The target is a helix-turn-helix domain protein from Streptococcus. Its site is a largely helical surface, with hydrophobic side chains lying among polar ones. The binder is a 93-residue minibinder that meets this surface mainly through its first helix. Every structure here is computed, and every verdict on binding is inferred from those models without any measurement.

Target sequence: MIERMELGEFYKELRLARKLKQSDVACAGLTASQLSKFELGQSMLSADKLILAIQGINMNFDEFGHKLNNYQESLHMQIGRKVVDRFAHQDIAGLEQLLEEVKQEQMAQTYRRLNAIVIKNAIHSLNKSYLLTEEDSEFLTRYLYAIESWT

Starting binder: MKLNFKFSPKLVQFIYLLFLIQAIAQVLSPLIDEKGGDSSDAVEAFQAKYDKIMEILEKNGSKLSDEELDEMEDEMVEPFQDLIKAIKKLKKQ

The two are predicted to dock like this:
Amino acid sequence: MIERMELGEFYKELRLARKLKQSDVACAGLTASQLSKFELGQSMLSADKLILAIQGINMNFDEFGHKLNNYQESLHMQIGRKVVDRFAHQDIAGLEQLLEEVKQEQMAQTYRRLNAIVIKNAIHSLNKSYLLTEEDSEFLTRYLYAIESWT
Amino acid sequence: MKLNFKFSPKLVQFIYLLFLIQAIAQVLSPLIDEKGGDSSDAVEAFQAKYDKIMEILEKNGSKLSDEELDEMEDEMVEPFQDLIKAIKKLKKQ
């Protein structure tokens, strides 16, 4: 997860927690307008501008990366725990409900679709007649071809 | 199995990954059928290991130690690598 919206919003939370205005961060290489668009998810910052934004809230890149990683692990773990719990109890109805909830989550569409596919496969493991759709298959194929590395 | 605390973070991550990889294998199986050979064998081998592991996890997942989980992850390395090779053959097409 983290393709577009979440980085800017996450940065905004860090800035506000340190009680800094966008104007307090702005500098010769990074305008308040650029920062505002980034925080609203309307545009992304280039790497040089992102470094300036992080420095502007008195943080280094290593600390920013660590906090971002913890933020993403928390969201991922919450969904994963629900999937595993319901699967372990053979709760197909609960997995179906979770599938509907995932469609409304505040995360990138790519991650919402991946979570939905994971849930559908958990259902398939309990009911072999439950299959992925052709749309799911097309999405997974495109996603796989876009990946440069795989673990 | 009513509380999430029975499932360690490592176990949760492992199961989530297994579900994702299994979905990928399901999507790729019909695309590989026509090519046959090693690619079809890779999907079948992965499916067999996946089914065995999922049965163990359904029965005893909350009782597995981190060491037992590491051993299960190690057992998936070769099947997973073979599946990735099959995916790469499709990418060239």
């Amino acid at each position: 997860m983290i393709e577009r919206m979440e980085l800017g919003e996450f940065y905004k939370e860090l800035r506000l927690a340190r009680k800094l205005k966008q104007s307090d961060v702005a500098c010769a290489g990074l305008t308040a307008s650029q920062l505002s668009k980034f925080e609203l998810g309307q545009s992304m910052l280039s790497a040089d501008k992102l470094i300036l934004a992080i420095q502007g809230i008195n943080m280094n890149f290593d600390e920013f990366g660590h906090k971002l990683n913890n933020y993403q692990e928390s969201l991922h773990m919450q969904i994963g725990r629900k999937v595993v719990d319901r699967f372990a109890h053979q709760d197909i109805a609960g997995l179906e409900q979770l599938l509907e909830e995932v469609k409304q989550e505040q995360m990138a569409q790519t991650y919402r679709r991946l979570n939905a596919i994971v849930i559908k496969n958990a259902i398939h493991s309990l009911n072999k007649s439950y299959l992925l759709t052709e749309e799911d298959s097309e999405f997974l194929t495109r996603y796989l071809y876009a990946i440069e590395s795989w673990t | 199995m009513k509380l999430n605390f029975k499932f360690s973070p490592k176990l949760v991550q492992f199961i989530y990954l297994l579900f994702l990889i299994q979905a990928i294998a399901q999507v790729l199986s019909p695309l590989i059928d026509e090519k046959g050979g090693d690619s079809s064998d890779a999907v079948e081998a992965f499916q067999a290991k996946y089914d065995k592991i999922m049965e163990i996890l359904e029965k005893n997942g909350s009782k597995l130690s981190d060491e037992e989980l590491d051993e299960m992850e190690d057992e998936m390395v070769e099947p997973f690598q073979d599946l990735i090779k099959a995916i790469k053959k499709l990418k060239k097409q």

Mutated positions always belong to the binder. Each design is made from, and compared with, the working design, meaning the best so far.

## Design 1

Problem: F19, in helix 1, rests against the target's V83, F87, V118, N121 and A122. Does F19→N help or harm binding?

Solution: It harms predicted binding and is dropped. Asparagine hydrogen-bonds to the target's N121 but leaves the hydrophobic residues, probably a poor trade.

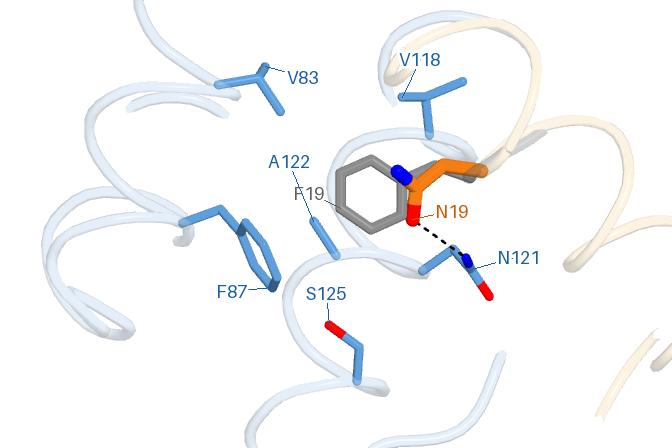
F19→N beside the target's V83, F87, V118 and N121, with the old side chain gray, the new one orange and target residues blue. These views use one predicted model apiece and draw its polar contacts as dashes; a bond that most other predictions lack is treated as absent in the text.

## Design 2

Problem: K2, in the opening loop, has no lasting target contact. How does K2→H bind by comparison?

Solution: More tightly, by prediction, so it becomes the working design. Histidine makes no lasting contact either, leaving the gain unexplained.

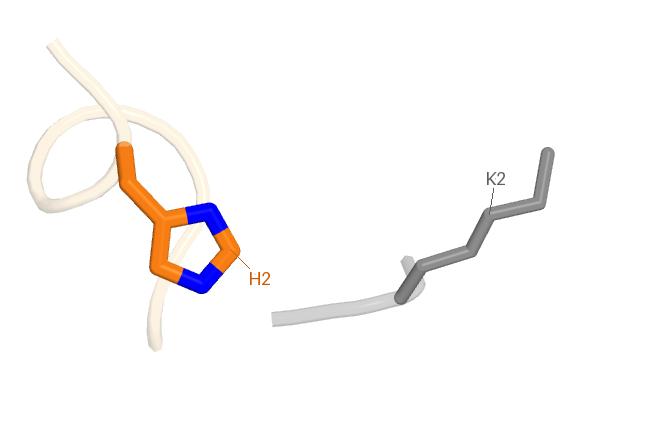
K2→H, with no target residue near enough to draw.

## Design 3

Problem: Y16, in helix 1, touches the target's H76 and V118 and hydrogen-bonds to its N115. F19 occupies its hydrophobic patch, and F80, in helix 3, meets the target's W150. Do Y16→F, F19→E and F80→A favour complex formation?

Solution: Formation is predicted to be strongly disfavoured, and all are dropped. No reliable binding arrangement emerges. Burying a charge at 19 is a plausible cause, though the lost hydroxyl at 16 or ring at 80 may contribute.

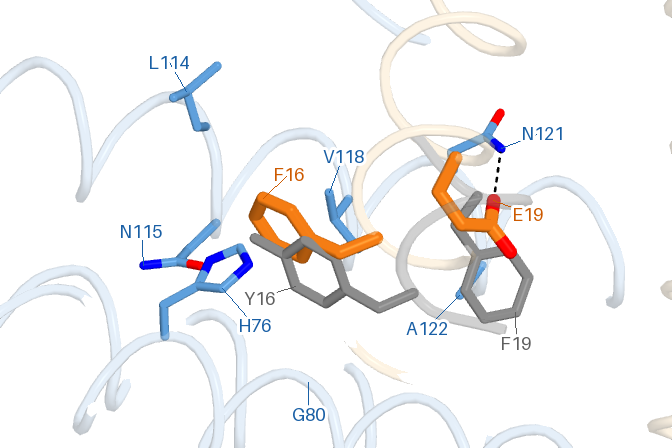
Y16→F and F19→E near the target's H76, N115, V118 and N121.

## Design 4

Problem: I24, in helix 1, touches the target's L140 and L144, while D51, in helix 2, grazes its K128. Do I24→L and D51→L help or harm?

Solution: Neither, really, in the prediction, so the working design stays. L24 meets the target's L140 and W150, and L51 has no steady partner. One hydrophobic contact seemingly substitutes for another.

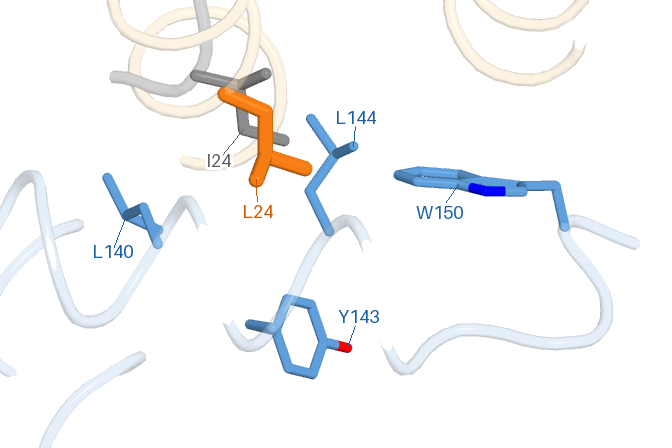
I24→L among the target's L140, L144 and W150.

## Design 5

Problem: F19 still sits against the target's V83, F87 and V118. How does F19→G bind by comparison?

Solution: Far more weakly, by prediction, and it is dropped. The model finds no convincing placement. Glycine probably leaves the patch unfilled and may also loosen the helix.

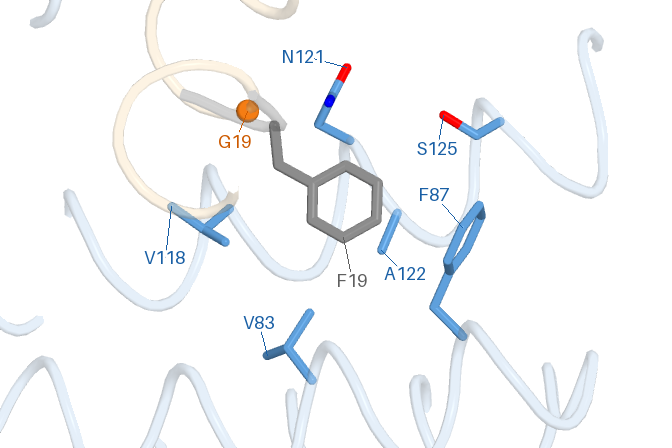
F19→G facing the target's V83, F87, V118 and A122.

## Design 6

Problem: In helix 1, I15 touches the target's V84, and V27 its S137 and L140. Do I15→L and V27→L favour complex formation?

Solution: The model disfavours it, and both are dropped. L15 keeps its partner, but L27 retains only the target's S137. Leucine may fit less well at 27, though neither mutation is tested alone.

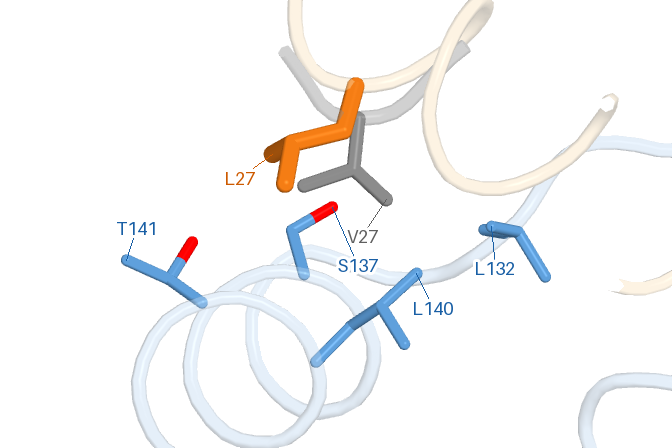
V27→L near the target's S137 and L140.

## Design 7

Problem: K88, in helix 3, has no steady target partner. Does K88→R help or harm?

Solution: Predicted binding hardly changes, and K88 stays. Arginine keeps the charge and only brushes the target's W150 and T151, probably too lightly to matter.

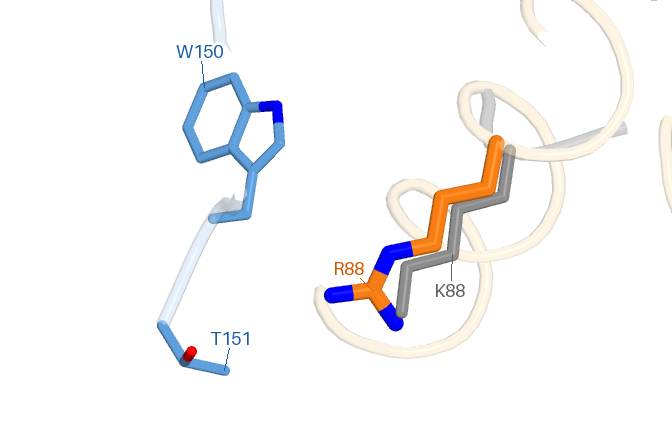
K88→R near the target's W150 and T151.

## Design 8

Problem: A23, in helix 1, lies against the target's N121. How does A23→W bind by comparison?

Solution: It is predicted to bind far more weakly and is dropped. Tryptophan reaches the target's I117, N121, H124, L131, L132 and L140, while binder Y50 loses its hydrogen bond to the target's S125. Despite the added contacts, the ring probably crowds a close-fitting spot.

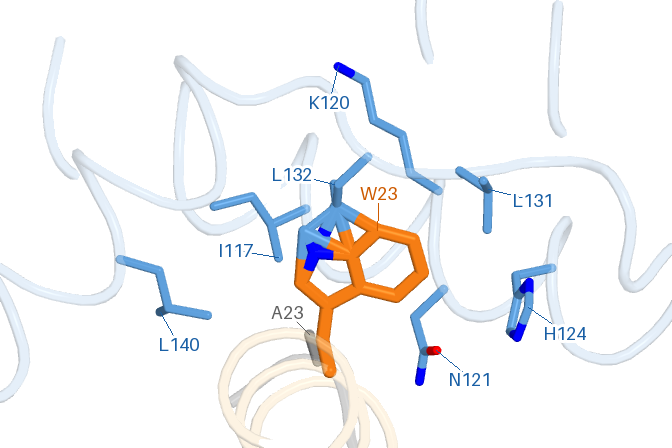
A23→W among the target's I117, N121, H124 and L140.

## Design 9

Problem: Y16 contacts the target's H76, N115 and V118, and Q22, also in helix 1, touches its N121. Do Y16→W and Q22→N favour complex formation?

Solution: Formation is favoured in the model, and both join the working design. W16 keeps the hydrogen bond to the target's N115 and also reaches its L114, while N22 hydrogen-bonds to its N121. The broader ring, the new bond or both could be responsible.

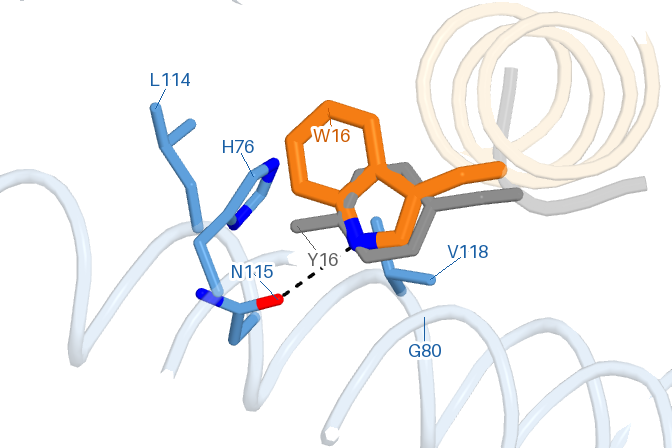
Y16→W beside the target's H76, L114, N115 and V118.

## Design 10

Problem: L17, in helix 1, makes no steady target contact. Does L17→I help or harm?

Solution: Neither, by prediction, so L17 stays. Isoleucine also lacks a steady partner, which probably explains why this conservative swap matters little.

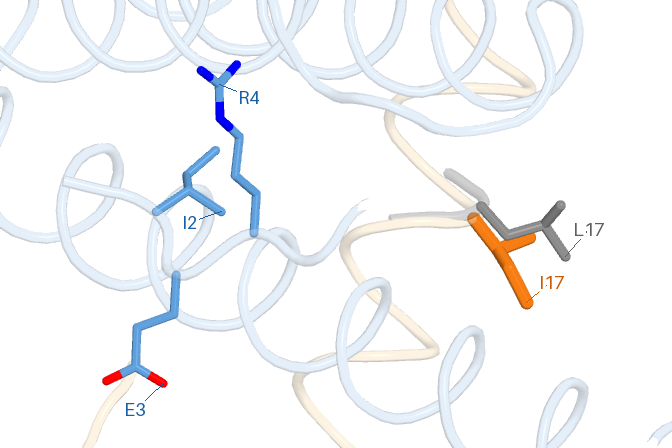
L17→I with the target's I2, E3 and R4.

## Design 11

Problem: A23 touches the target's N121, while E73 and K88, in helix 3, have no lasting target contacts. How does a design with A23→V, E73→A and K88→M bind?

Solution: Predicted binding is far weaker, and all are dropped. A73 and M88 remain out of contact. V23 adds the target's I117 and L140, but binder W16 and Q26 lose hydrogen bonds to the target's N115 and H124, respectively. Bulk at 23 is again the suspect, though not isolated here.

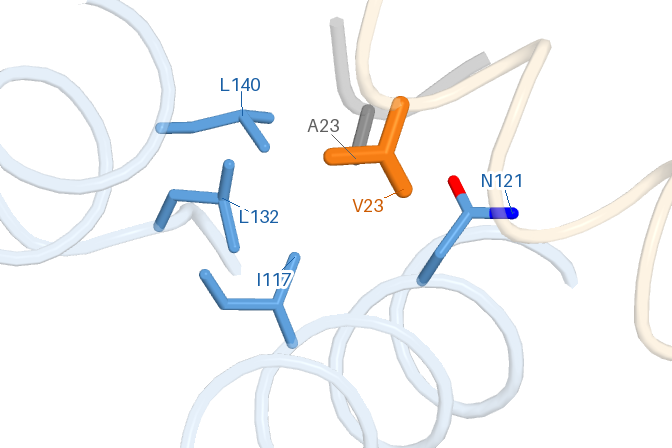
A23→V beside the target's I117, N121 and L140.

## Design 12

Problem: P30, in helix 1, has no steady target partner, and E58, in helix 2, touches the target's F87, Q90 and L126. Do P30→E and E58→R favour complex formation?

Solution: They are predicted to favour it and enter the working design. E30 skims the target's S137, and R58 lies against its F87, A88 and Q90. Removing proline may steady the helix, or arginine's long chain may fit better.

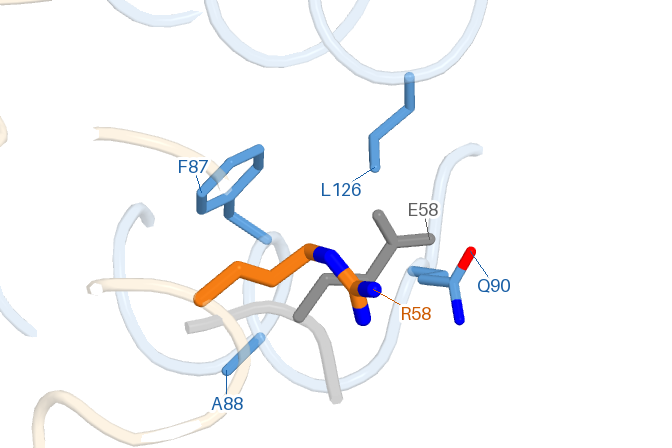
E58→R near the target's F87, A88, Q90 and L126.

## Design 13

Problem: In helix 3, L90 grazes the target's Y145, while K91 rests on it and hydrogen-bonds to the backbone of the target's I147. Do L90→A and K91→R help or harm?

Solution: Neither, in the model, and the working design stands. A90 loses contact. R91 stays on the target's Y145 and trades the backbone bond for a salt bridge to its E148, so gains and losses may cancel.

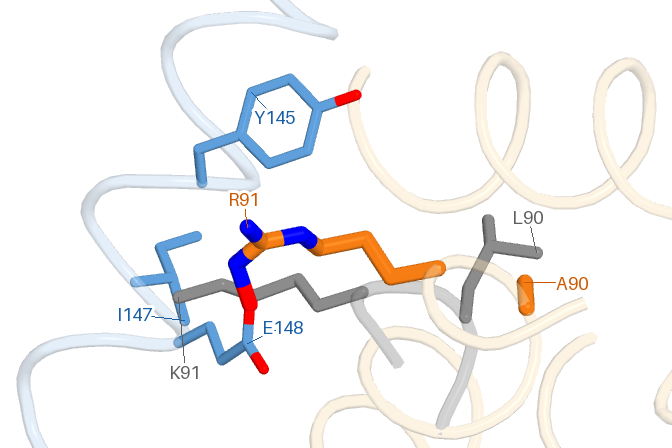
L90→A and K91→R near the target's Y145, I147 and E148.

## Design 14

Problem: F5, in the opening loop, has no steady target contact. F80 meets the target's W150, and L90 grazes its Y145. How does a design with F5→H, F80→D and L90→A bind?

Solution: More weakly, by prediction, so all are dropped. H5 and D80 lack steady partners, while A90 still brushes the target's Y145. Replacing the ring at 80 with a charge may cost hydrophobic packing, but the mutations' effects cannot be separated.

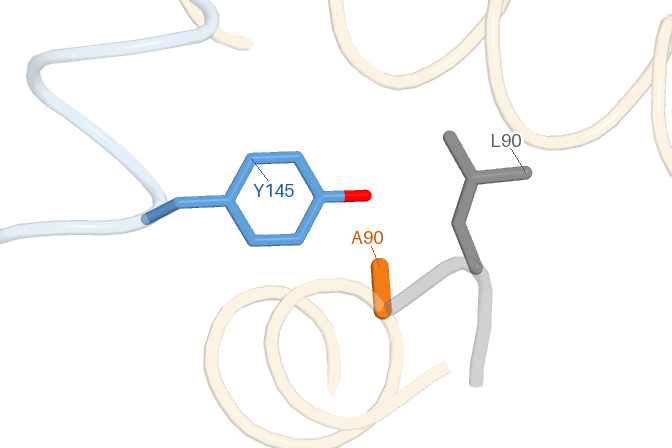
L90→A beside the target's Y145.

## Design 15

Problem: In helix 3, I87 touches the target's L144, K91 contacts its Y145 and I147, and K92 has no steady partner. Do I87→D, K91→R and K92→A favour complex formation?

Solution: The prediction favours it, and this becomes the working design. D87 and R91 both hydrogen-bond to the target's Y145, R91 forms a salt bridge with its E148, and A92 stays clear. This polar network may outweigh binder Y50's lost hydrogen bonds. K91→R brought no clear gain alongside L90→A, so it cannot claim the credit alone.

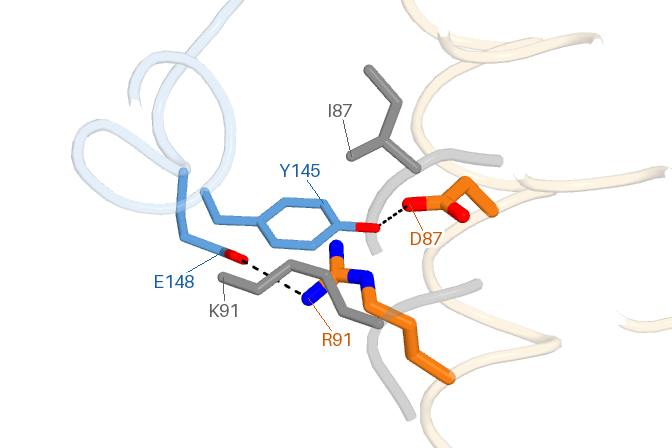
I87→D and K91→R beside the target's Y145 and E148.

## Design 16

Problem: F19 covers the target's V83, F87, V118, N121 and A122, and its neighbour L20 touches the target's L114. Do F19→L and L20→H help or harm?

Solution: They greatly harm predicted binding and are dropped. The binder shifts, with L19 keeping only the target's F87 and H20 meeting its L114 and V118. Leucine may be too small to replace the ring, and histidine too polar for these neighbours.

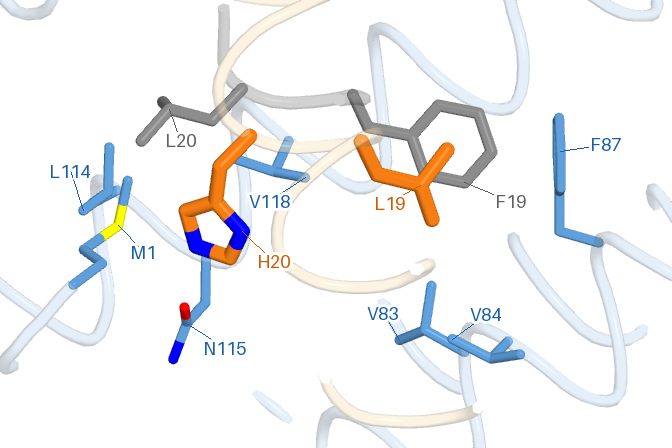
F19→L and L20→H near the target's F87, L114 and V118.

## Design 17

Problem: In helix 1, Q13 touches the target's M77, and K35 grazes its Y145. How does a design with Q13→R and K35→S bind?

Solution: It is predicted to bind more weakly and is dropped. R13 keeps its partner and S35 has none. Binder L31 loses the target's T141, and R91 its salt bridge, which may account for the decline.

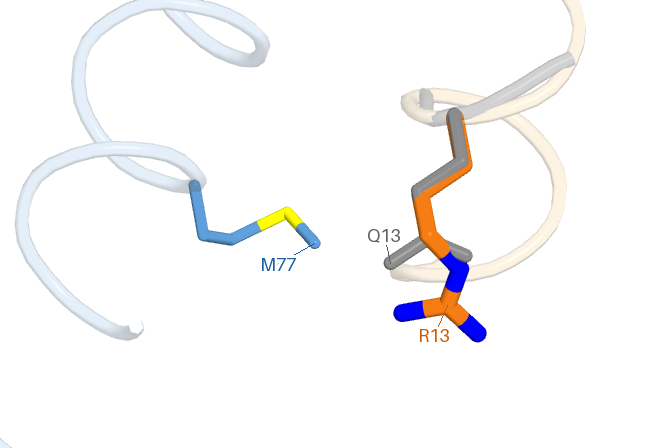
Q13→R beside the target's M77.

## What the target wants

Design 15 is the overall best, carrying K2→H, Y16→W, Q22→N, P30→E, E58→R, I87→D, K91→R and K92→A. It is predicted to bind far better than the start, with a confidently modelled interface.

Final binder: MHLNFKFSPKLVQFIWLLFLINAIAQVLSELIDEKGGDSSDAVEAFQAKYDKIMEILRKNGSKLSDEELDEMEDEMVEPFQDLIKADKKLRAQ

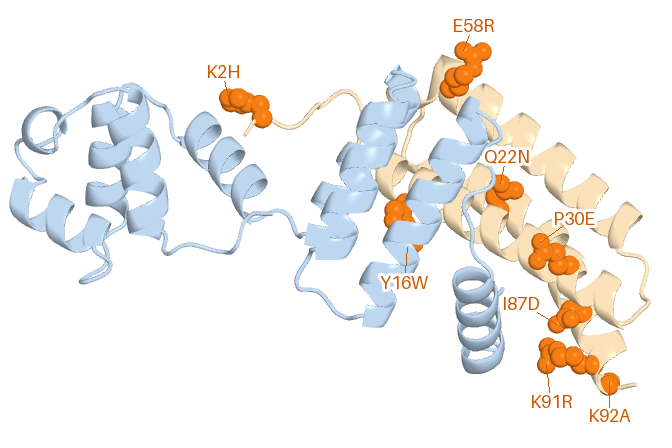
The final complex, with the target pale blue, the binder pale orange and mutated side chains as orange spheres.

The predictions favour an interface carried by binder helix 1. They prefer phenylalanine at 19, against the target's V83, F87 and V118, and tiny alanine at 23, against its N121. The best design also has a broad, hydrogen-bonding ring at 16 and a short amide at 22. Aliphatic side chains at 12 and 15 cover the target's V84, while those at 24, 27 and 28 cover its L140 and L144.

Further along, the models favour D87 with R91, facing the target's Y145 and E148, and E30 with R58, although these gains come only from combined mutations. They argue against small or polar residues at 19, bulk at 23 and, less certainly, losing the ring at 80. Extra contacts alone do not ensure better predicted binding.